User: How does this nanobody sit on its target, a DUF7704 domain-containing protein from Pleosporales?

Target: MTPSYTRIPNFYRLFFTYLDPLICVWGASMDFFLPSLVLSSHIPSPPVPDQGHIMVLTQRGGGMLDFGIVSAVLLRYTDDVNIWSIVQVACLTVDLAYYWSAWRVLGGQGRLSPGAWRAEDWASLGITVFAGAVRAAFLMGVGFGKEEGVKGVKGVKRQ

Starting nanobody: QVQLVESGGGSVQPGESLRLSCQASGRISSFNEWAWYRQAPGKQRELVARITSDGEAEYGDSAWGRFTISRDNTRNTVYLQMTSLNVEDTAVYYCNGLQKGIFPLRGDLSYWGRGTQVTVSS

The two are predicted to dock like this:
């Protein structure tokens, strides 16, 4: 009889140590070099980027690289599920801030209905919602093996 | 991945002693609790001994007075000192490590070794 083990499923390992860091690098590249494209993600006729946009997007791009490094490097360094969970909670706060910003921006435009969404809206929201769902599934233990029913005999403690 | 590797099993005669070791391989912090279980052929797996991070030990009825569990947190290792062995102690011995989950929705994480054979025969 082979006892069951707690293991991090390969899907999560692939997603958080490869795919998610690549998404972070891609997003940072757009923040650094393509601010007009970034602004257009939820704004149909975006303003020409000004110095304020450049400053904030450059800093946001640095933050995306920060999460990319942590996800790619730290999660290769350790198999501690508690540490993996801390990283996912931290990343979820960024995802939640994104959902809040999209709600405010699309709401201000009268475009909260999915029928009003452009391909850019669907792509940005879709990627972020998918990543957030993967983080939530990880935090809930989806796909982890179940411990088999082990029945212990309780005894009187003596040293 | 994290694996628990038992060692120290073997064949002995009644009345002799054995010391089992189990070490966590992989990049993981110390467990909150270690345990030893055993399973004889055709029988259910039973608790032999359990030890908390404080060093507080609890023993199953069959191990009481004869076995001692201890842990070395710096080496991420648990031990089972077995004395006064008899034929009824013949079984596969499994180590178990419990890591307390810090995220409430997940719960605790349990790790199992593959087991080591202990045989007591004349």
């Amino acid at each position: 009889m082979t006892p069951s083990y707690t293991r991090i499923p390969n899907f999560y390992r692939l997603f958080f140590t490869y795919l998610d860091p690549l998404i972070c690098v891609w997003g940072a590249s757009m923040d650094f070099f393509l601010p007009s494209l970034v602004l257009s993600s939820h704004i149909p006729s975006p303003p020409v980027p000004d110095q304020g946009h450049i400053m904030v997007l450059t800093q946001r791009g640095g933050g995306m690289l920060d999460f990319g490094i942590v996800s790619a490097v730290l999660l290769r360094y350790t198999d501690d599920v508690n540490i993996w969970s801390i990283v996912q909670v931290a990343c979820l706060t960024v995802d939640l801030a994104y959902y809040w910003s999209a709600w405010r921006v699309l709401g201000g435009q009268g475009r909260l209905s999915p029928g009003a969404w452009r391909a850019e809206d669907w792509a940005s929201l879709g990627i972020t919602v998918f990543a957030g769902a993967v983080r939530a599934a990880f935090l809930m233990g989806v796909g982890f093996g179940k411990e088999e029913g082990v029945k212990g005999v309780k005894g009187v403690k003596r040293q | 991945q994290v694996q628990l590797v038992e060692s120290g099993g073997g064949s002995v005669q009644p009345g002799e002693s054995l010391r089992l070791s189990c070490q966590a391989s992989g990049r993981i912090s110390s467990f909150n609790e270690w345990a030893w279980y055993r399973q004889a052929p055709g029988k259910q797996r039973e608790l032999v001994a359990r030890i908390t991070s404080d060093g507080e030990a609890e023993y199953g009825d069959s191990a009481w007075g004869r076995f001692t569990i201890s842990r070395d947190n710096t080496r991420n290792t648990v031990y089972l000192q077995m004395t006064s062995l008899n034929v009824e102690d013949t079984a596969v011995y499994y180590c178990n490590g419990l890591q307390k989950g810090i995220f409430p929705l997940r719960g605790d994480l349990s790790y199992w070794g593959r087991g080591t054979q202990v045989t007591v025969s004349s």

Advisor: Numbering sequentially along each chain, its CDR3 lies against the target's helical residues 81–89 and 138–139 and loop residue Thr6. CDR1 meets target residues 77–80, while the framework touches both ends of the target. All structures and binding changes here are computed, with none confirmed by measurement.

User: Binder Phe103 rests on target Val89 and Leu139, and Tyr111 on target Thr6. What does p.Phe103Asp/p.Tyr111Phe do to binding?

Advisor: It weakens predicted binding. No reliable pose emerges, though a charge plausibly suits that greasy patch poorly.

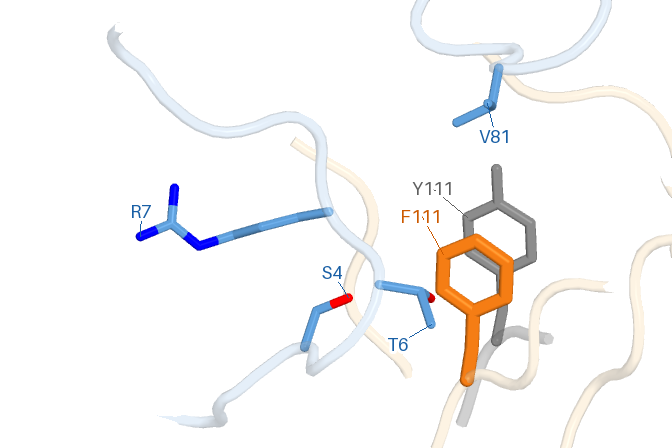
p.Tyr111Phe near target Thr6 and Val81, with the old side chain gray, the new orange and target residues blue. In every panel, a dashed line is a polar contact in that particular model; a bond that most other predictions lack is treated as absent in the text.

User: Binder Arg106 touches target Val81 and Phe144 and hydrogen-bonds to Phe138's backbone. Would p.Arg106His/p.Tyr111Glu hurt the grip?

Advisor: No, predicted binding holds steady. His106 keeps the bond and target Phe144, while Glu111 hydrogen-bonds to target Thr6, perhaps compensating for lost packing. The starting design remains the parent sequence.

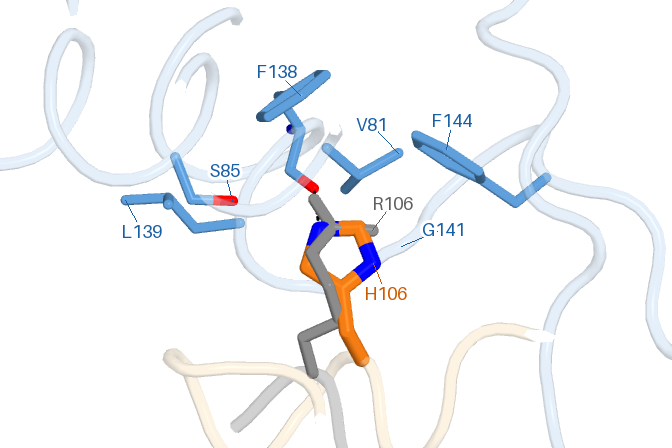
p.Arg106His near target Phe138, Leu139 and Phe144.

User: Binder Ser53 and Glu56 make no lasting target contact. Is p.Ser53Glu/p.Glu56Asp an upgrade or a downgrade?

Advisor: Neither, by prediction. The replacements don't engage the target either, so the parent sequence stays.

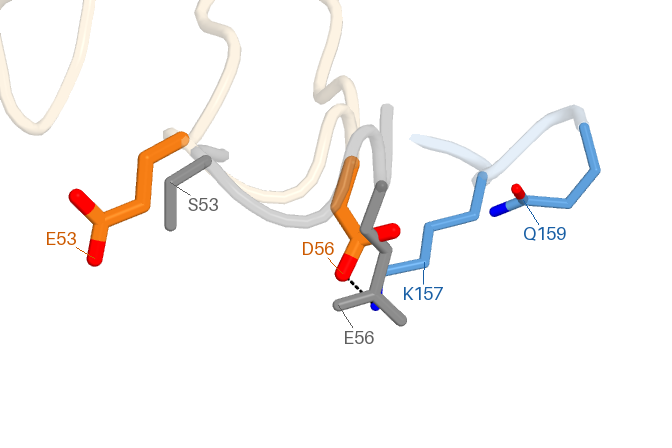
p.Ser53Glu/p.Glu56Asp with target Lys157 and Gln159.

User: Binder Arg27 touches target Tyr77 and Thr78 and salt-bridges Asp79; Ile102 touches target Asn82 and Ile86. What would you anticipate from p.Arg27Gln/p.Ile102Met?

Advisor: Essentially no predicted change, so neither swap is kept. Met102 preserves the contacts. Gln27 loses the salt bridge, but escaping repulsion from target Arg13 may offset that.

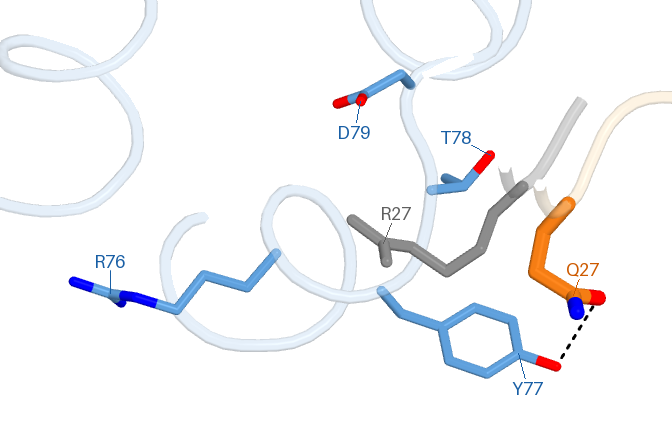
p.Arg27Gln near target Tyr77, Thr78 and Asp79.

User: Binder Ile28 grazes target Asp80, and Leu109 sits against target Thr6 and Val81. What does p.Ile28Tyr/p.Leu109Trp do?

Advisor: It weakens computed binding and leaves the pose uncertain. Either larger ring might crowd the interface.

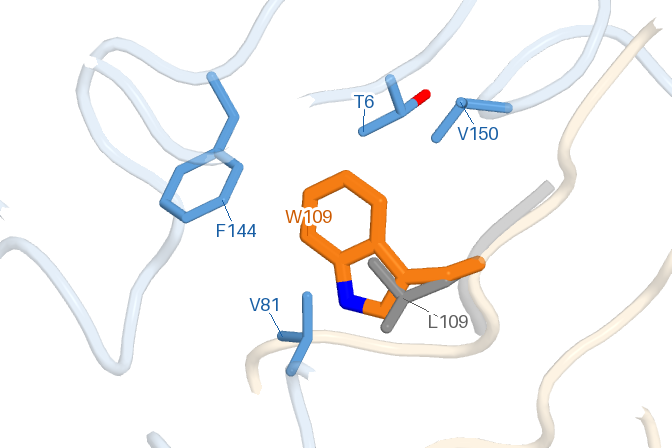
p.Leu109Trp near target Thr6 and Val81.

User: Would p.Arg106Met/p.Tyr111Asn, at the binder's contacts with target Phe138 and Thr6, hurt the grip?

Advisor: Yes, predicted binding weakens, with no dependable pose. Methionine cannot donate the hydrogen bond that arginine and histidine offer, though Asn111 may contribute too.

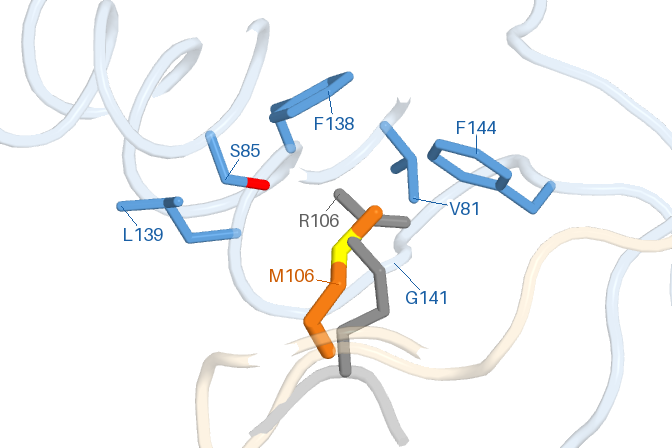
p.Arg106Met near target Phe138 and Phe144.

User: Is p.Arg27Asp/p.Leu109Val, changing the partners of target Asp79 and Val81, an upgrade or a downgrade?

Advisor: A predicted downgrade, without a trustworthy pose. Asp27 could repel target Asp79, and valine may lack leucine's reach.

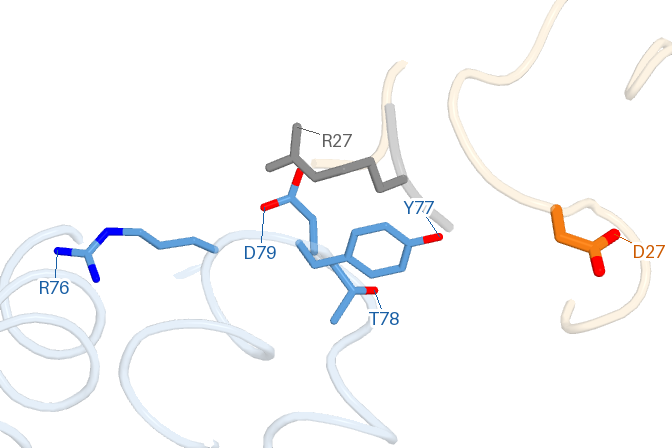
p.Arg27Asp laid onto the earlier pose, near target Tyr77 and Asp79.

User: Binder Pro104 has no stable contact; Ser110 hydrogen-bonds to target Glu147 and, through its backbone, Thr6. What would you anticipate from p.Pro104Arg/p.Ser110Phe?

Advisor: A predicted improvement, making this the parent sequence. Phe110 keeps the backbone bond and lies against target Glu147, while binder Phe103 shifts from target Leu139 toward Ser85 and Ile86. Added packing may explain the gain, although Arg104, lacking steady contacts, could act through loop shape.

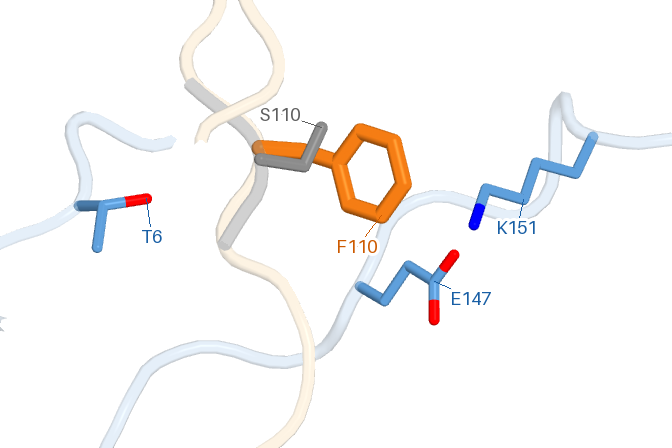
p.Ser110Phe near target Thr6 and Glu147.

User: Binder Phe103 now covers target Ser85, Ile86 and Val89; Leu109 still touches target Thr6 and Val81. What does p.Phe103His/p.Leu109Met do?

Advisor: Nothing notable in the prediction, so the parent sequence stands. Met109 retains both contacts and His103 moves to target Leu139. New packing by binder Ile102 and Leu105 may compensate for the move.

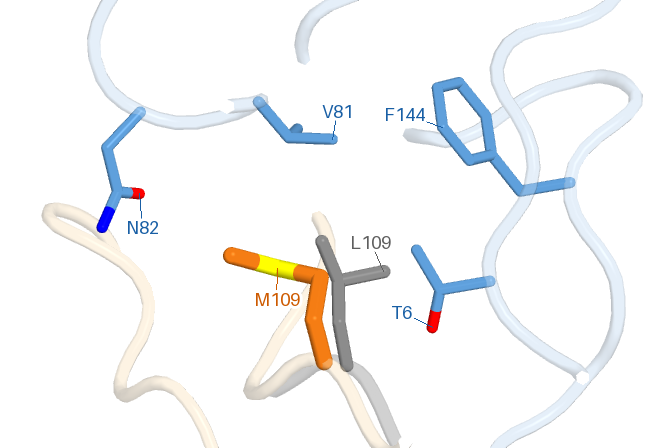
p.Leu109Met near target Thr6 and Val81.

User: Binder Glu56 has no steady partner, and Gly101 just brushes target Asn82. Would p.Glu56Asp/p.Gly101Pro hurt the grip?

Advisor: No, predicted binding improves greatly, and this variant becomes the parent sequence. Neither residue adds contacts, but binder Leu105 and Arg106 reach target Met140, and Phe110 gains a backbone bond with target Thr6. Proline may stiffen CDR3 in a useful shape. Asp56 appeared earlier in a neutral pair, which points toward proline without isolating it.

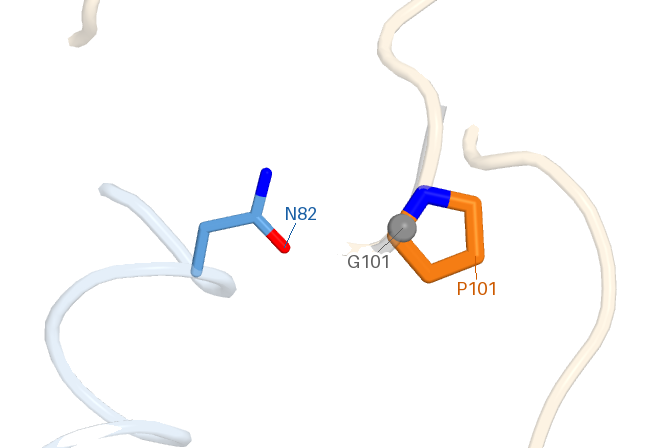
p.Gly101Pro beside target Asn82.

User: Binder Arg27 hydrogen-bonds along target residues 77–79, and Pro101 skims target Asn82. Is p.Arg27Ile/p.Pro101Lys an upgrade or a downgrade?

Advisor: A large predicted downgrade. Ile27 loses the bonds to target Tyr77 and Asp79, and Lys101 makes only glancing contacts. Losing proline's rigidity may also matter.

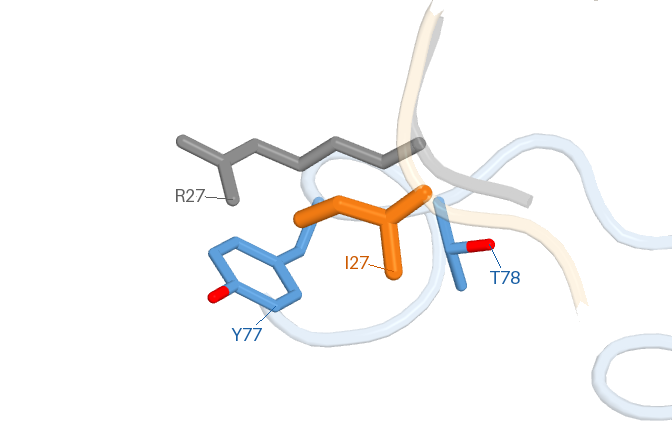
p.Arg27Ile near target Tyr77 and Thr78.

User: Binder Leu109 and Tyr111 both touch target Thr6, with Leu109 also reaching Val81. What would you anticipate from p.Leu109Thr/p.Tyr111Gln?

Advisor: A steep predicted decline. Gln111 bonds to target Thr6's backbone, but Thr109 loses target Val81, suggesting it is too short to span the gap.

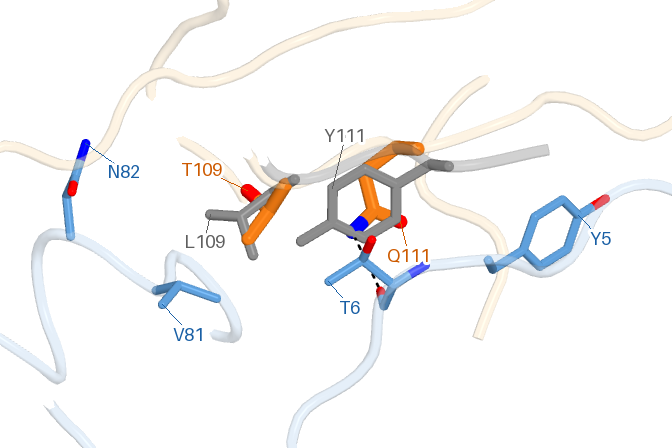
p.Leu109Thr/p.Tyr111Gln near target Thr6 and Val81.

User: Binder Ile28 leans on target Asp80, and Phe103 on target Ser85, Ile86 and Val89. What does p.Ile28Phe/p.Phe103Gln do?

Advisor: It sharply weakens modelled binding. Phe28 keeps its contact, but Gln103 leaves the helix to bond with target Leu139's backbone, probably a poor exchange for a ring's packing.

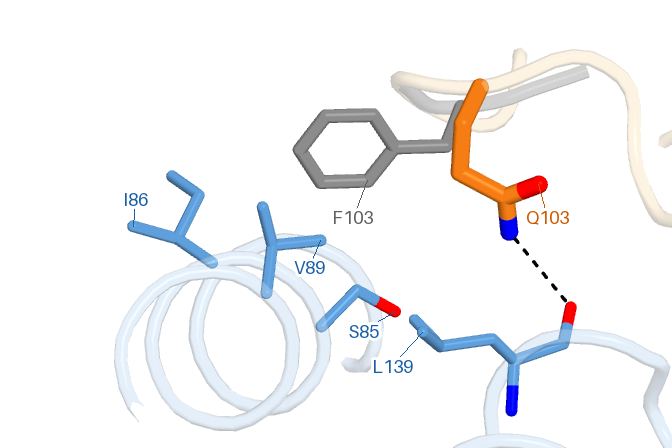
p.Phe103Gln near target Ile86, Val89 and Leu139.

User: Binder Leu109 bridges target Thr6 and Val81; Phe110 lies along target Glu147, Glu148 and Gly149. Would p.Leu109Phe/p.Phe110Ile hurt the grip?

Advisor: Yes, predicted binding weakens. Phe109 keeps both partners, but Ile110 loses target Glu148 and Gly149, perhaps because it lacks a broad, flat face.

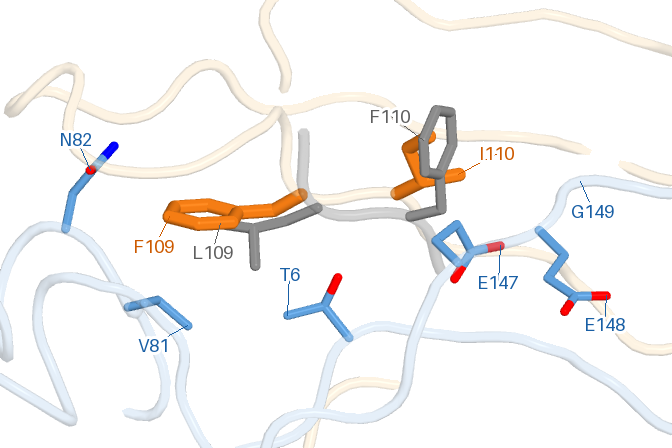
p.Leu109Phe/p.Phe110Ile near target Thr6, Val81 and residues 147–149.

User: Binder Gly26 has no regular contact, while Phe110 covers that acidic target loop. Is p.Gly26Asp/p.Phe110Arg an upgrade or a downgrade?

Advisor: A large computed downgrade. Arg110 salt-bridges target Glu147 but loses the neighboring packing, so coverage may matter more than charge. Asp26 finds no partner and might disturb binder Gln1 and Arg27, which both lose contacts.

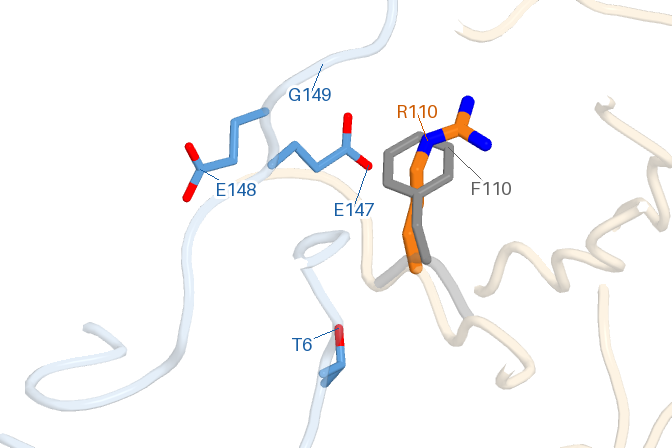
p.Phe110Arg near target Glu147, Glu148 and Gly149.

User: Binder Gln99 hydrogen-bonds to target Asp80, and Leu109 touches target Thr6 and Val81. What would you anticipate from p.Gln99Asn/p.Leu109Phe?

Advisor: A predicted decline. Asn99 loses the bond, probably being too short. Phe109 adds contact with target Asn82, but its bulk may bring a cost too.

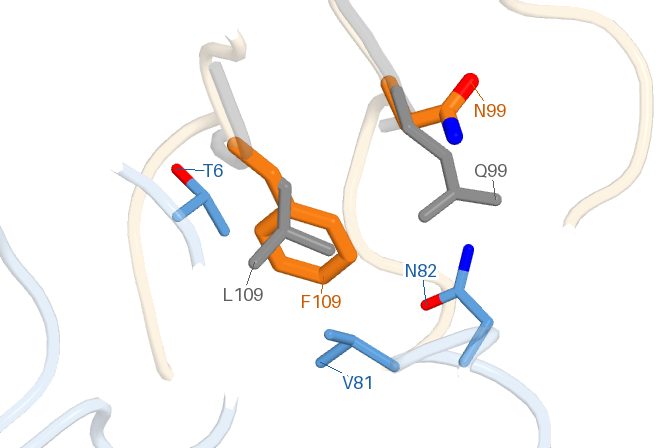
p.Gln99Asn/p.Leu109Phe near target Val81 and Asn82, with the old binder laid onto the new pose.

User: Binder Tyr59 rests on target Gln159, and Tyr111 on target Thr6. What does p.Tyr59Glu/p.Tyr111Phe do?

Advisor: It greatly weakens predicted binding. Glu59 loses its contact, and binder Arg45 leaves target Val150, while Phe111 stays on Thr6. These modest changes don't fully explain the drop.

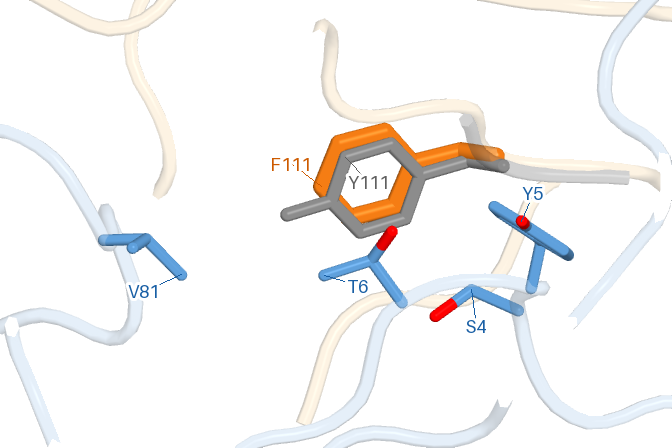
p.Tyr111Phe near target Tyr5 and Thr6.

User: Binder Phe103 touches target Ser85, Ile86 and Val89; Arg106 touches target Met140 and Phe144. Would p.Phe103Leu/p.Arg106Gly hurt the grip?

Advisor: Yes, predicted binding falls sharply. Leu103 loses target Ser85, and Gly106 loses target Phe144 and only grazes Met140. Both swaps remove packing surface, and glycine may loosen the loop.

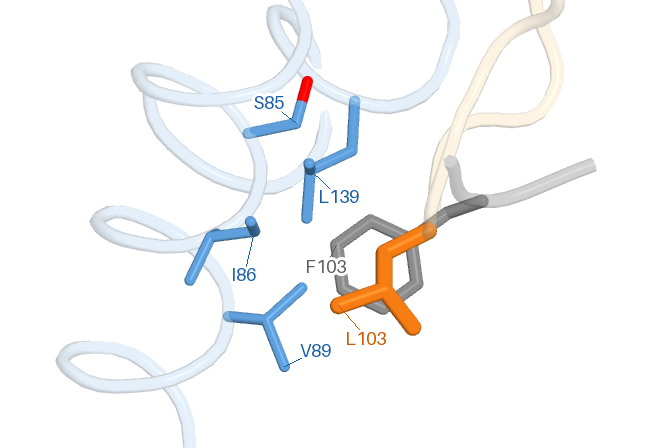
p.Phe103Leu near target Ser85, Ile86 and Val89.

User: Which design comes out best?

Advisor: The one carrying p.Glu56Asp/p.Gly101Pro/p.Pro104Arg/p.Ser110Phe. Its predicted binding far exceeds the starting design's, though the modelled interface is only moderately certain.

Final nanobody: QVQLVESGGGSVQPGESLRLSCQASGRISSFNEWAWYRQAPGKQRELVARITSDGDAEYGDSAWGRFTISRDNTRNTVYLQMTSLNVEDTAVYYCNGLQKPIFRLRGDLFYWGRGTQVTVSS

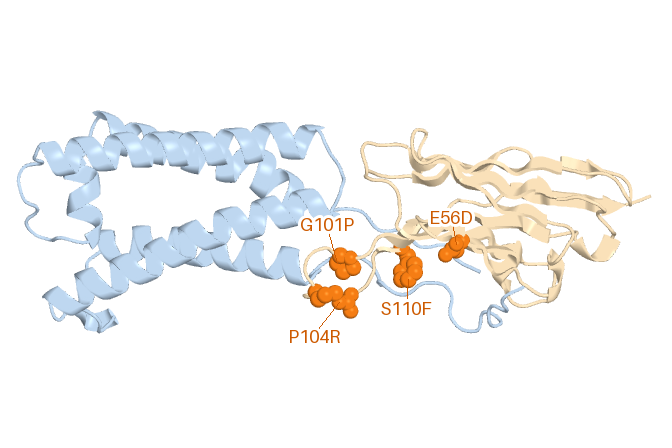
The final complex, with the target pale blue, the binder pale orange and changed side chains as orange spheres.

User: What does this target want from a binder?

Advisor: Every variant pairs two swaps, so individual preferences are inferences. The predictions favor a CDR3 shaped by Pro101 that packs broadly: Phe103 on the target helix at Ile86 and Val89, Leu105 and Arg106 at target Met140, and Phe110 along target residues 147–149, its backbone bonded to Thr6. Histidine appears tolerable at binder positions 103 and 106. Position 109 suits leucine or methionine spanning target Thr6 and Val81.

Around target residues 77–80, they favor long polar side chains: the binder's Gln99, and arginine or glutamine at 27. Binder Tyr59 and Tyr111 are worth retaining, though glutamate at 111 is tolerated in one pairing.

They disfavor aspartate or isoleucine at binder position 27, aromatic rings at 28 or 109, short side chains at 99, 106 or 109, and giving up the ring at 103 or 110, even for a new hydrogen bond or salt bridge.